# Editing a minibinder against a bacterial winged helix-turn-helix regulator

The target is a bacterial winged helix-turn-helix transcriptional regulator.

Target sequence: MLNPDLFRALCDPTRAALVACIAKCGRGCSVSEVAECCSVDLSVVSRHLGVLARAGVLESRKEGRTVYYAVRYTALVTLLRSLANAFHECCPEGCGQGGGCCGSP

Starting binder, 74 residues: SLEERIEAKFDRFEAALLRIEDPELQDLMARFVASYIILTESLDPRSEESPEEIGRVAARVLRRFQRRLRRRRQ

This is the structural model for those sequences.
Amino acid sequence: MLNPDLFRALCDPTRAALVACIAKCGRGCSVSEVAECCSVDLSVVSRHLGVLARAGVLESRKEGRTVYYAVRYTALVTLLRSLANAFHECCPEGCGQGGGCCGSP
Amino acid sequence: SLEERIEAKFDRFEAALLRIEDPELQDLMARFVASYIILTESLDPRSEESPEEIGRVAARVLRRFQRRLRRRRQ
Repeated sequence: MLNPDLFRALCDPTRAALVACIAKCGRGCSVSEVAECCSVDLSVVSRHLGVLARAGVLESRKEGRTVYYAVRYTALVTLLRSLANAFHECCPEGCGQGGGCCGSP
Repeated sequence: SLEERIEAKFDRFEAALLRIEDPELQDLMARFVASYIILTESLDPRSEESPEEIGRVAARVLRRFQRRLRRRRQ
């Protein structure tokens, strides 16, 4: 089942880049760490991370006074698999070996 | 170059995107493809570019790609 909020949250190149930064961190990242890693303003990062967390792309954890954000990999994998499955269902013989693609059901 | 790699990745989705009859949905799916490309380029261990740079380039290519999709729709 596709979550429209999660899908729309990922339909922004800036937010996708932030998710990539957090994923490369290998652990949870604070707003400050994300801003430094991705060279993006703190205020911009804070707003986008809030959107991503509210949509379920990120999870947050408070340790002391600091909030850390981490990628919810299960949510992303579920979304991506749903899209991949939709495209696979549309894969006629003509798509060949170049990967999955197809017509509409 | 980064831009050429990203453009090539967008091109692989063009035929599928052109099958979407609803222009609003087509635009939304093109933006999602951009996010997919940003994630895959950023997480590729062979890539030396930062996610921020990859994001800027992908956004530029996306705008060109969306203009191309609109032209081919008519």

Every structure and effect described here is predicted; nothing comes from a binding experiment.

## The binder's central helix

Step 1. Do the binder edits R19->K, F32->L and I38->A compromise recognition of the target?

Prediction: Yes, severely, and no reliable complex emerges. In the starting binder, F32 lies against the target's F7, L10, C11, L79, L80 and L83, and I38 covers its P13, A16 and A17. R19 only grazes target C90. Shrinking two hydrophobic side chains at once may remove too much packing.

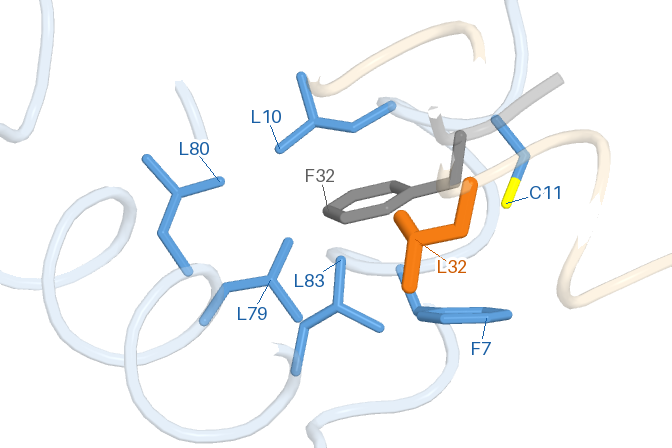
Binder edit F32->L near target F7, L10, C11 and L83, with the old side chain gray, the new one orange and target residues blue. Dashes in these pictures mark polar contacts in a single prediction; the description keeps to bonds found in a majority of the models.

Step 2. Is the starting binder improved by F32->Y, S35->E and I38->F?

Prediction: It appears not; binding worsens sharply, with no dependable placement. Binder S35 donates a hydrogen bond to the backbone of target L10, which a charged glutamate cannot ordinarily do. The added hydroxyl at 32 and ring at 38 could also fit poorly.

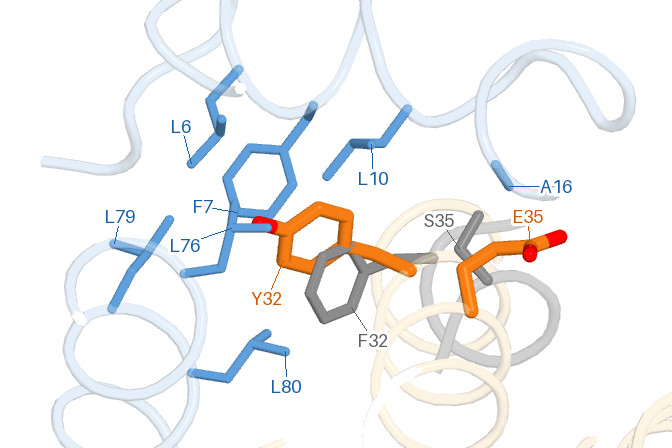
Binder edits F32->Y and S35->E near target F7, L10, A16 and L80.

Step 3. Which direction does binding move with L28->N, S35->E and A59->V?

Prediction: Steeply downward, leaving the docking uncertain. Binder L28 touches target F7 and C11, and binder A59 touches target P13. Glutamate at 35 is common to this setback and the previous one, making it a suspect, though it never appears alone.

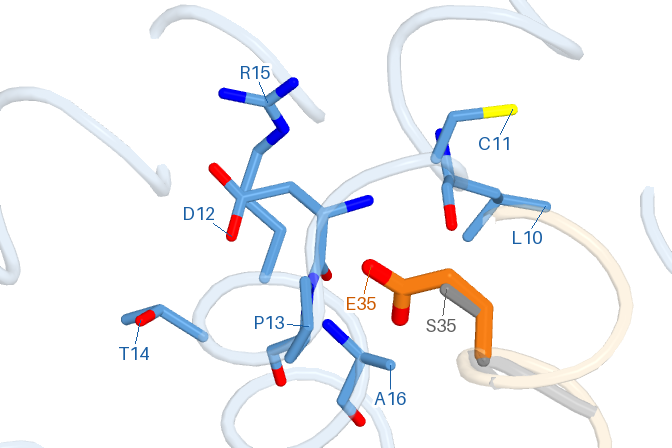
Binder edit S35->E, overlaid on the earlier design's pose, near target L10, C11, D12 and P13.

## The second and third helices

Step 4. A quick check on F32->N and G55->L: gain, loss, or wash?

Prediction: Gain. Binder G55 hardly reaches target P13, whereas leucine covers P13, T14 and A17. N32 retains only target F7, C11 and L83. Elsewhere, binder V33 picks up target F87 and binder L39 adds target A16 and L80, while binder L28 leaves target F7. Filling the space beside glycine plausibly explains the gain, but both edits arrive together and both carry forward.

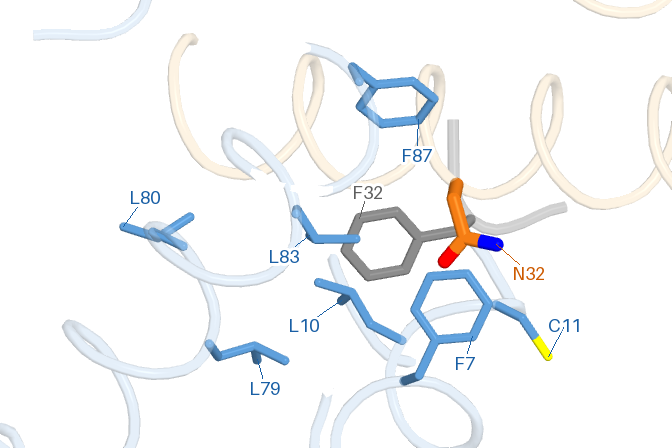
Binder edit F32->N near target F7, C11, L83 and F87.

Step 5. Do S35->T and E52->Q compromise recognition?

Prediction: Yes, heavily; the binder finds no convincing position. In the best design so far, S35 rests on target L10 and bonds to its backbone, while E52 touches target C38 and hydrogen-bonds to target S39. Threonine keeps a hydroxyl, but its extra methyl may crowd a tight site. Removing the charge at 52 could also contribute.

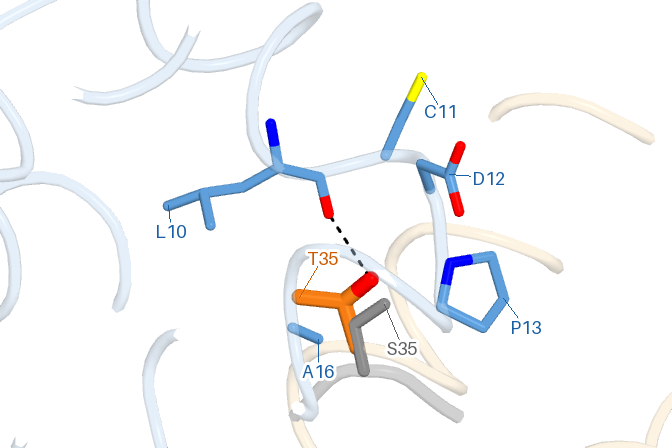
Binder edit S35->T near target L10, C11, P13 and A16.

Step 6. Is the binder improved by Y36->S and L39->Y?

Prediction: It appears not; binding is far worse and the arrangement is unresolved. Binder Y36 leans on target L83 and A84, and binder L39 sits among target A16, V19 and L80. The pair probably strips packing from one spot while overfilling its neighbour.

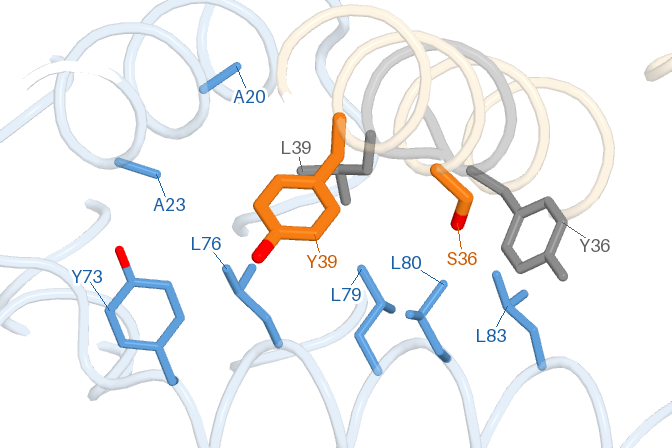
Binder edits L39->Y and Y36->S near target A20, L76, L80 and L83.

Step 7. Which way does binding move with N32->L and E52->R?

Prediction: It stays about flat, so neither edit is kept. Binder L32 meets the same target F7, C11 and L83 as asparagine. Binder R52 preserves the contact with target C38 and the hydrogen bond to target S39, and also packs against S39. Both positions seem tolerant here, even of a charge reversal at 52.

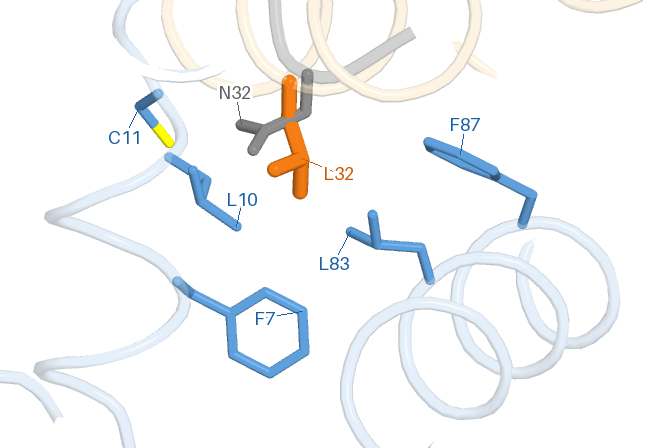
Binder edit N32->L near target F7, C11 and L83.

## The first helix and the neighbouring core

Step 8. Are F13->L, N32->L and E52->D a gain, a loss, or a wash?

Prediction: A gain, and all three carry forward. Binder L13 still touches target F87, which binder Y36 now reaches too. Binder L32 keeps its partners, and D52 holds target C38 but loses the bond to S39. The smaller residue at 13 may let Y36 settle against F87, although no edit is isolated.

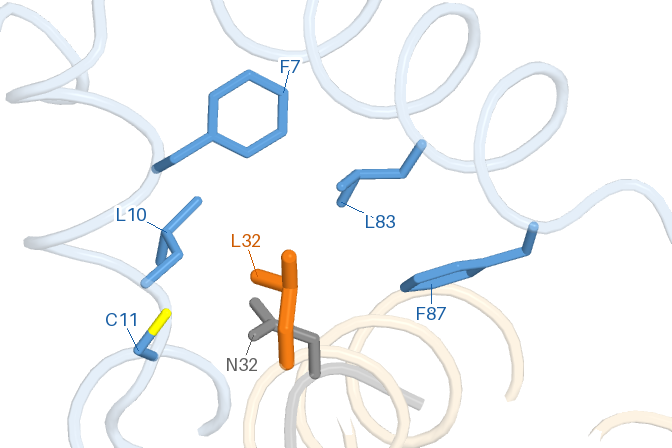
Binder edit N32->L near target F7, L10, C11, L83 and F87.

Step 9. Do L13->Y and I38->L compromise recognition?

Prediction: Yes, badly. Binder Y13 keeps target F87, but L38 loses target P13 and holds only A16 and A17. Binder Y36 also parts from target A84, and binder L39 from target L76. Leucine matches isoleucine in size but branches farther from the backbone, which may suit this surface less well.

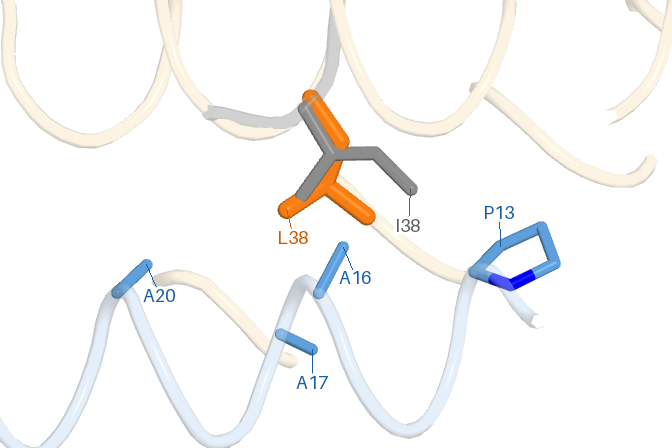
Binder edit I38->L near target P13, A16, A17 and A20.

Step 10. Is the binder improved by L13->V, L39->F and L62->T?

Prediction: It appears not; binding drops greatly, with no trustworthy complex. Binder L39 nestles among target A16, V19, A20, L76 and L80, where a ring may be too bulky, as suspected in step 6. Valine at 13 could fall short of target F87. Binder L62 merely brushes target P13 to begin with.

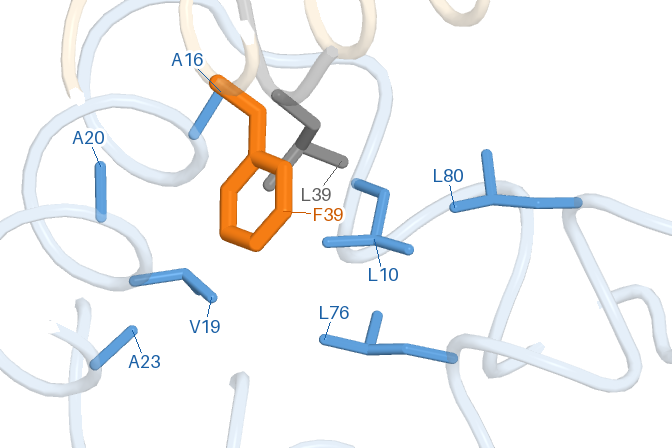
Binder edit L39->F near target A16, V19, A20, L76 and L80.

Step 11. Which direction does binding move with A16->H and A34->V?

Prediction: Upward, and both edits are kept. Binder position 16 has no stable target contact before or after. Valine at 34 turns a glancing touch on target P13 into real packing, although binder L39 loses target L76. Extra nonpolar contact with the proline ring is the likelier source of the gain.

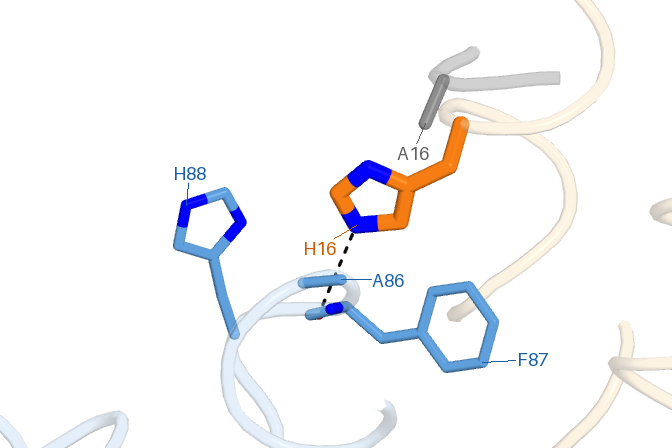
Binder edit A16->H near target A86, F87 and H88.

Step 12. What about H16->N and L55->I: gain, loss, or wash?

Prediction: A large loss, with no well-defined docking. Binder H16 has no lasting partner to lose, whereas L55 spans target P13, T14 and A17. Isoleucine branches beside the backbone and may be unable to reproduce that fit.

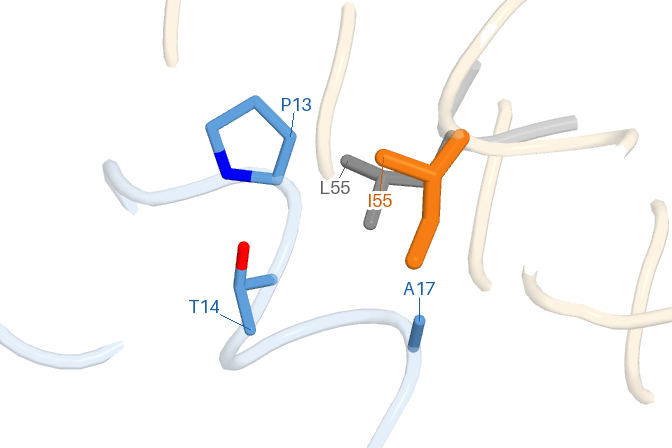
Binder edit L55->I near target P13, T14 and A17.

Step 13. Do H16->I and S42->L compromise recognition?

Prediction: Yes, strongly; no credible binding position remains. Binder H16 makes no persistent contact, while S42 forms a backbone hydrogen bond with target K24. Leucine has the same backbone, so the contacts do not directly explain this, though its bulk might prevent a close approach.

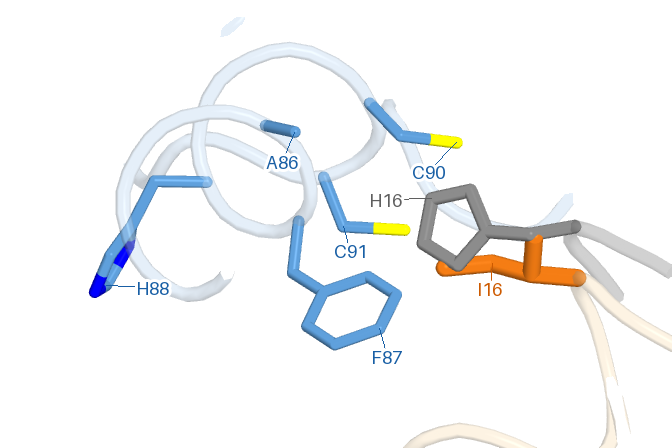
Binder edit H16->I near target A86, F87, H88 and C90.

## Around the target's P13 and F87

Step 14. Is the binder improved by I38->V and L55->F?

Prediction: It appears not; binding worsens greatly. Binder F55 touches the same target P13, T14 and A17 as leucine, but V38 loses P13 and keeps only A16 and A17. This echoes step 9 and suggests that isoleucine's reach to the proline matters, though the ring at 55 may also fit awkwardly.

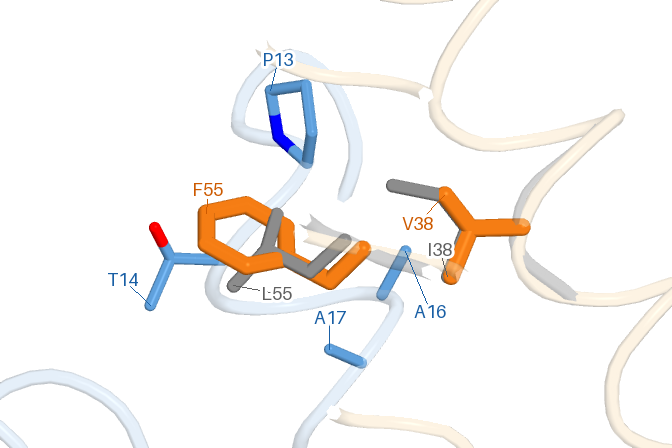
Binder edits L55->F and I38->V near target P13, T14, A16 and A17.

Step 15. Which way does binding move with S35->L, Y36->S and S42->L?

Prediction: Far downward, without a reliable complex. Leucine at binder 35 has no hydroxyl for the backbone of target L10, and serine at 36 is probably too short to cover target L83, A84 and F87. Binder 42, bonded to target K24, also grows bulkier. Any of these could be responsible.

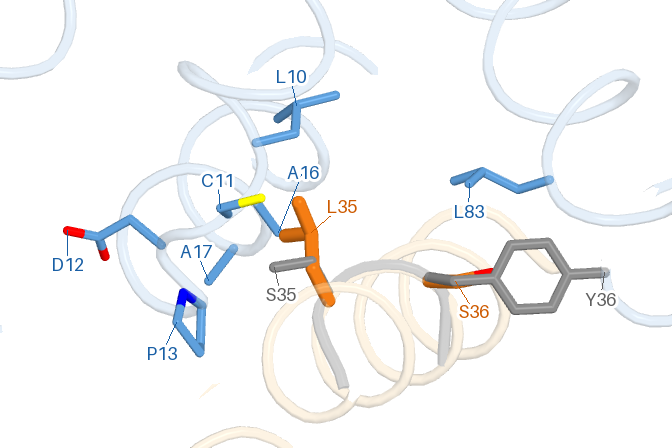
Binder edits S35->L and Y36->S, overlaid on the earlier design's pose, near target L10, P13, A16 and L83.

Step 16. A quick check on K9->R, H16->A and L28->Q: gain, loss, or wash?

Prediction: Gain, and all three carry forward. Binder K9 has no steady partner, but arginine forms a salt bridge with target E89. Binder 16 returns to alanine, still without a lasting contact, and Q28 only skims the target C11 that leucine packed against. The new charge pair is the most plausible benefit, though it is not tested alone.

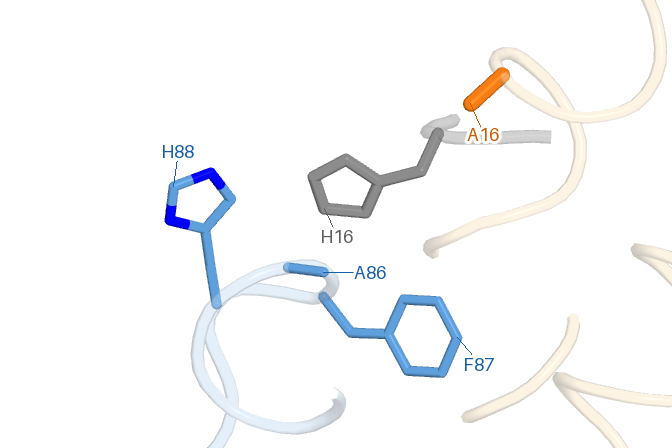
Binder edit H16->A near target A86, F87 and H88.

Step 17. Do L13->V and Y36->S compromise recognition?

Prediction: Yes, severely. Binder V13 loses target F87, and S36 just grazes target L80 where tyrosine covered L80, L83, A84 and F87. The salt bridges from binder R9 and R12 to target E89 disappear, as does binder L32's contact with target C11, while binder Q28 gains target F7. Shortening both side chains seems to loosen this whole side of the interface.

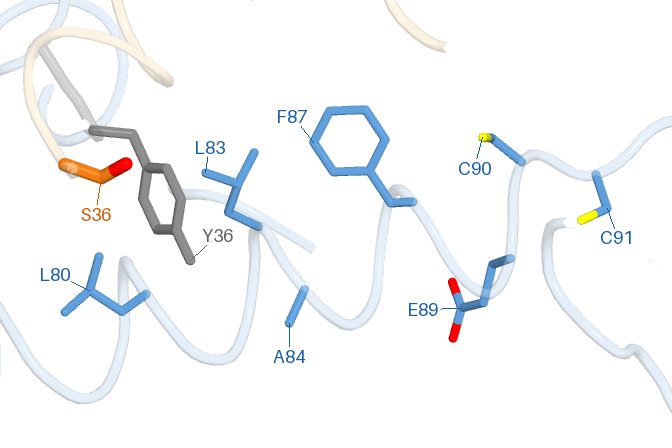
Binder edit Y36->S near target L80, L83, A84, F87 and E89.

## What this target wants

The best design overall comes from step 16. It carries K9->R, F13->L, L28->Q, F32->L, A34->V, E52->D and G55->L, and is predicted to bind far better than the start, with a confidently modelled interface.

Final binder: SLEERIEARFDRLEAALLRIEDPELQDQMARLVVSYIILTESLDPRSEESPDEILRVAARVLRRFQRRLRRRRQ

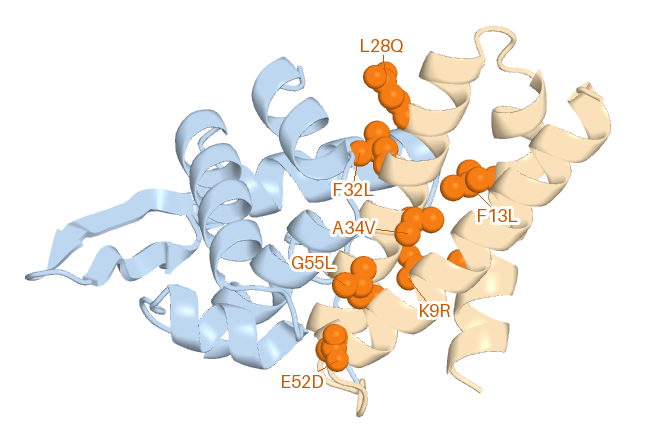
The final complex, with the target pale blue, the binder pale orange and side chains that differ from the start as orange spheres.

The predictions favor close-fitting hydrophobic side chains on two target patches. Around target P13, T14, A16 and A17, they favor binder V34, I38 and L55. Across target L80, L83, A84 and F87, they favor binder Y36, with L13 and V33 also meeting F87. Binder L39 links the patches, and L32 covers target F7, C11 and L83, although asparagine also serves there.

The favored polar contacts are a small serine at binder 35 for the backbone of target L10, serine at 42 beside target K24, and arginines at 9 and 12 for target E89. Binder 52 accepts either charge, and 28 need not be hydrophobic.

Since edits always come in groups, individual blame remains an inference. Still, the predictions argue against enlarging binder S35 or S42, placing aromatic rings at 39, and shortening 13 to valine or 36 to serine. They also discourage replacing I38 or L55, even with hydrophobic residues of similar size.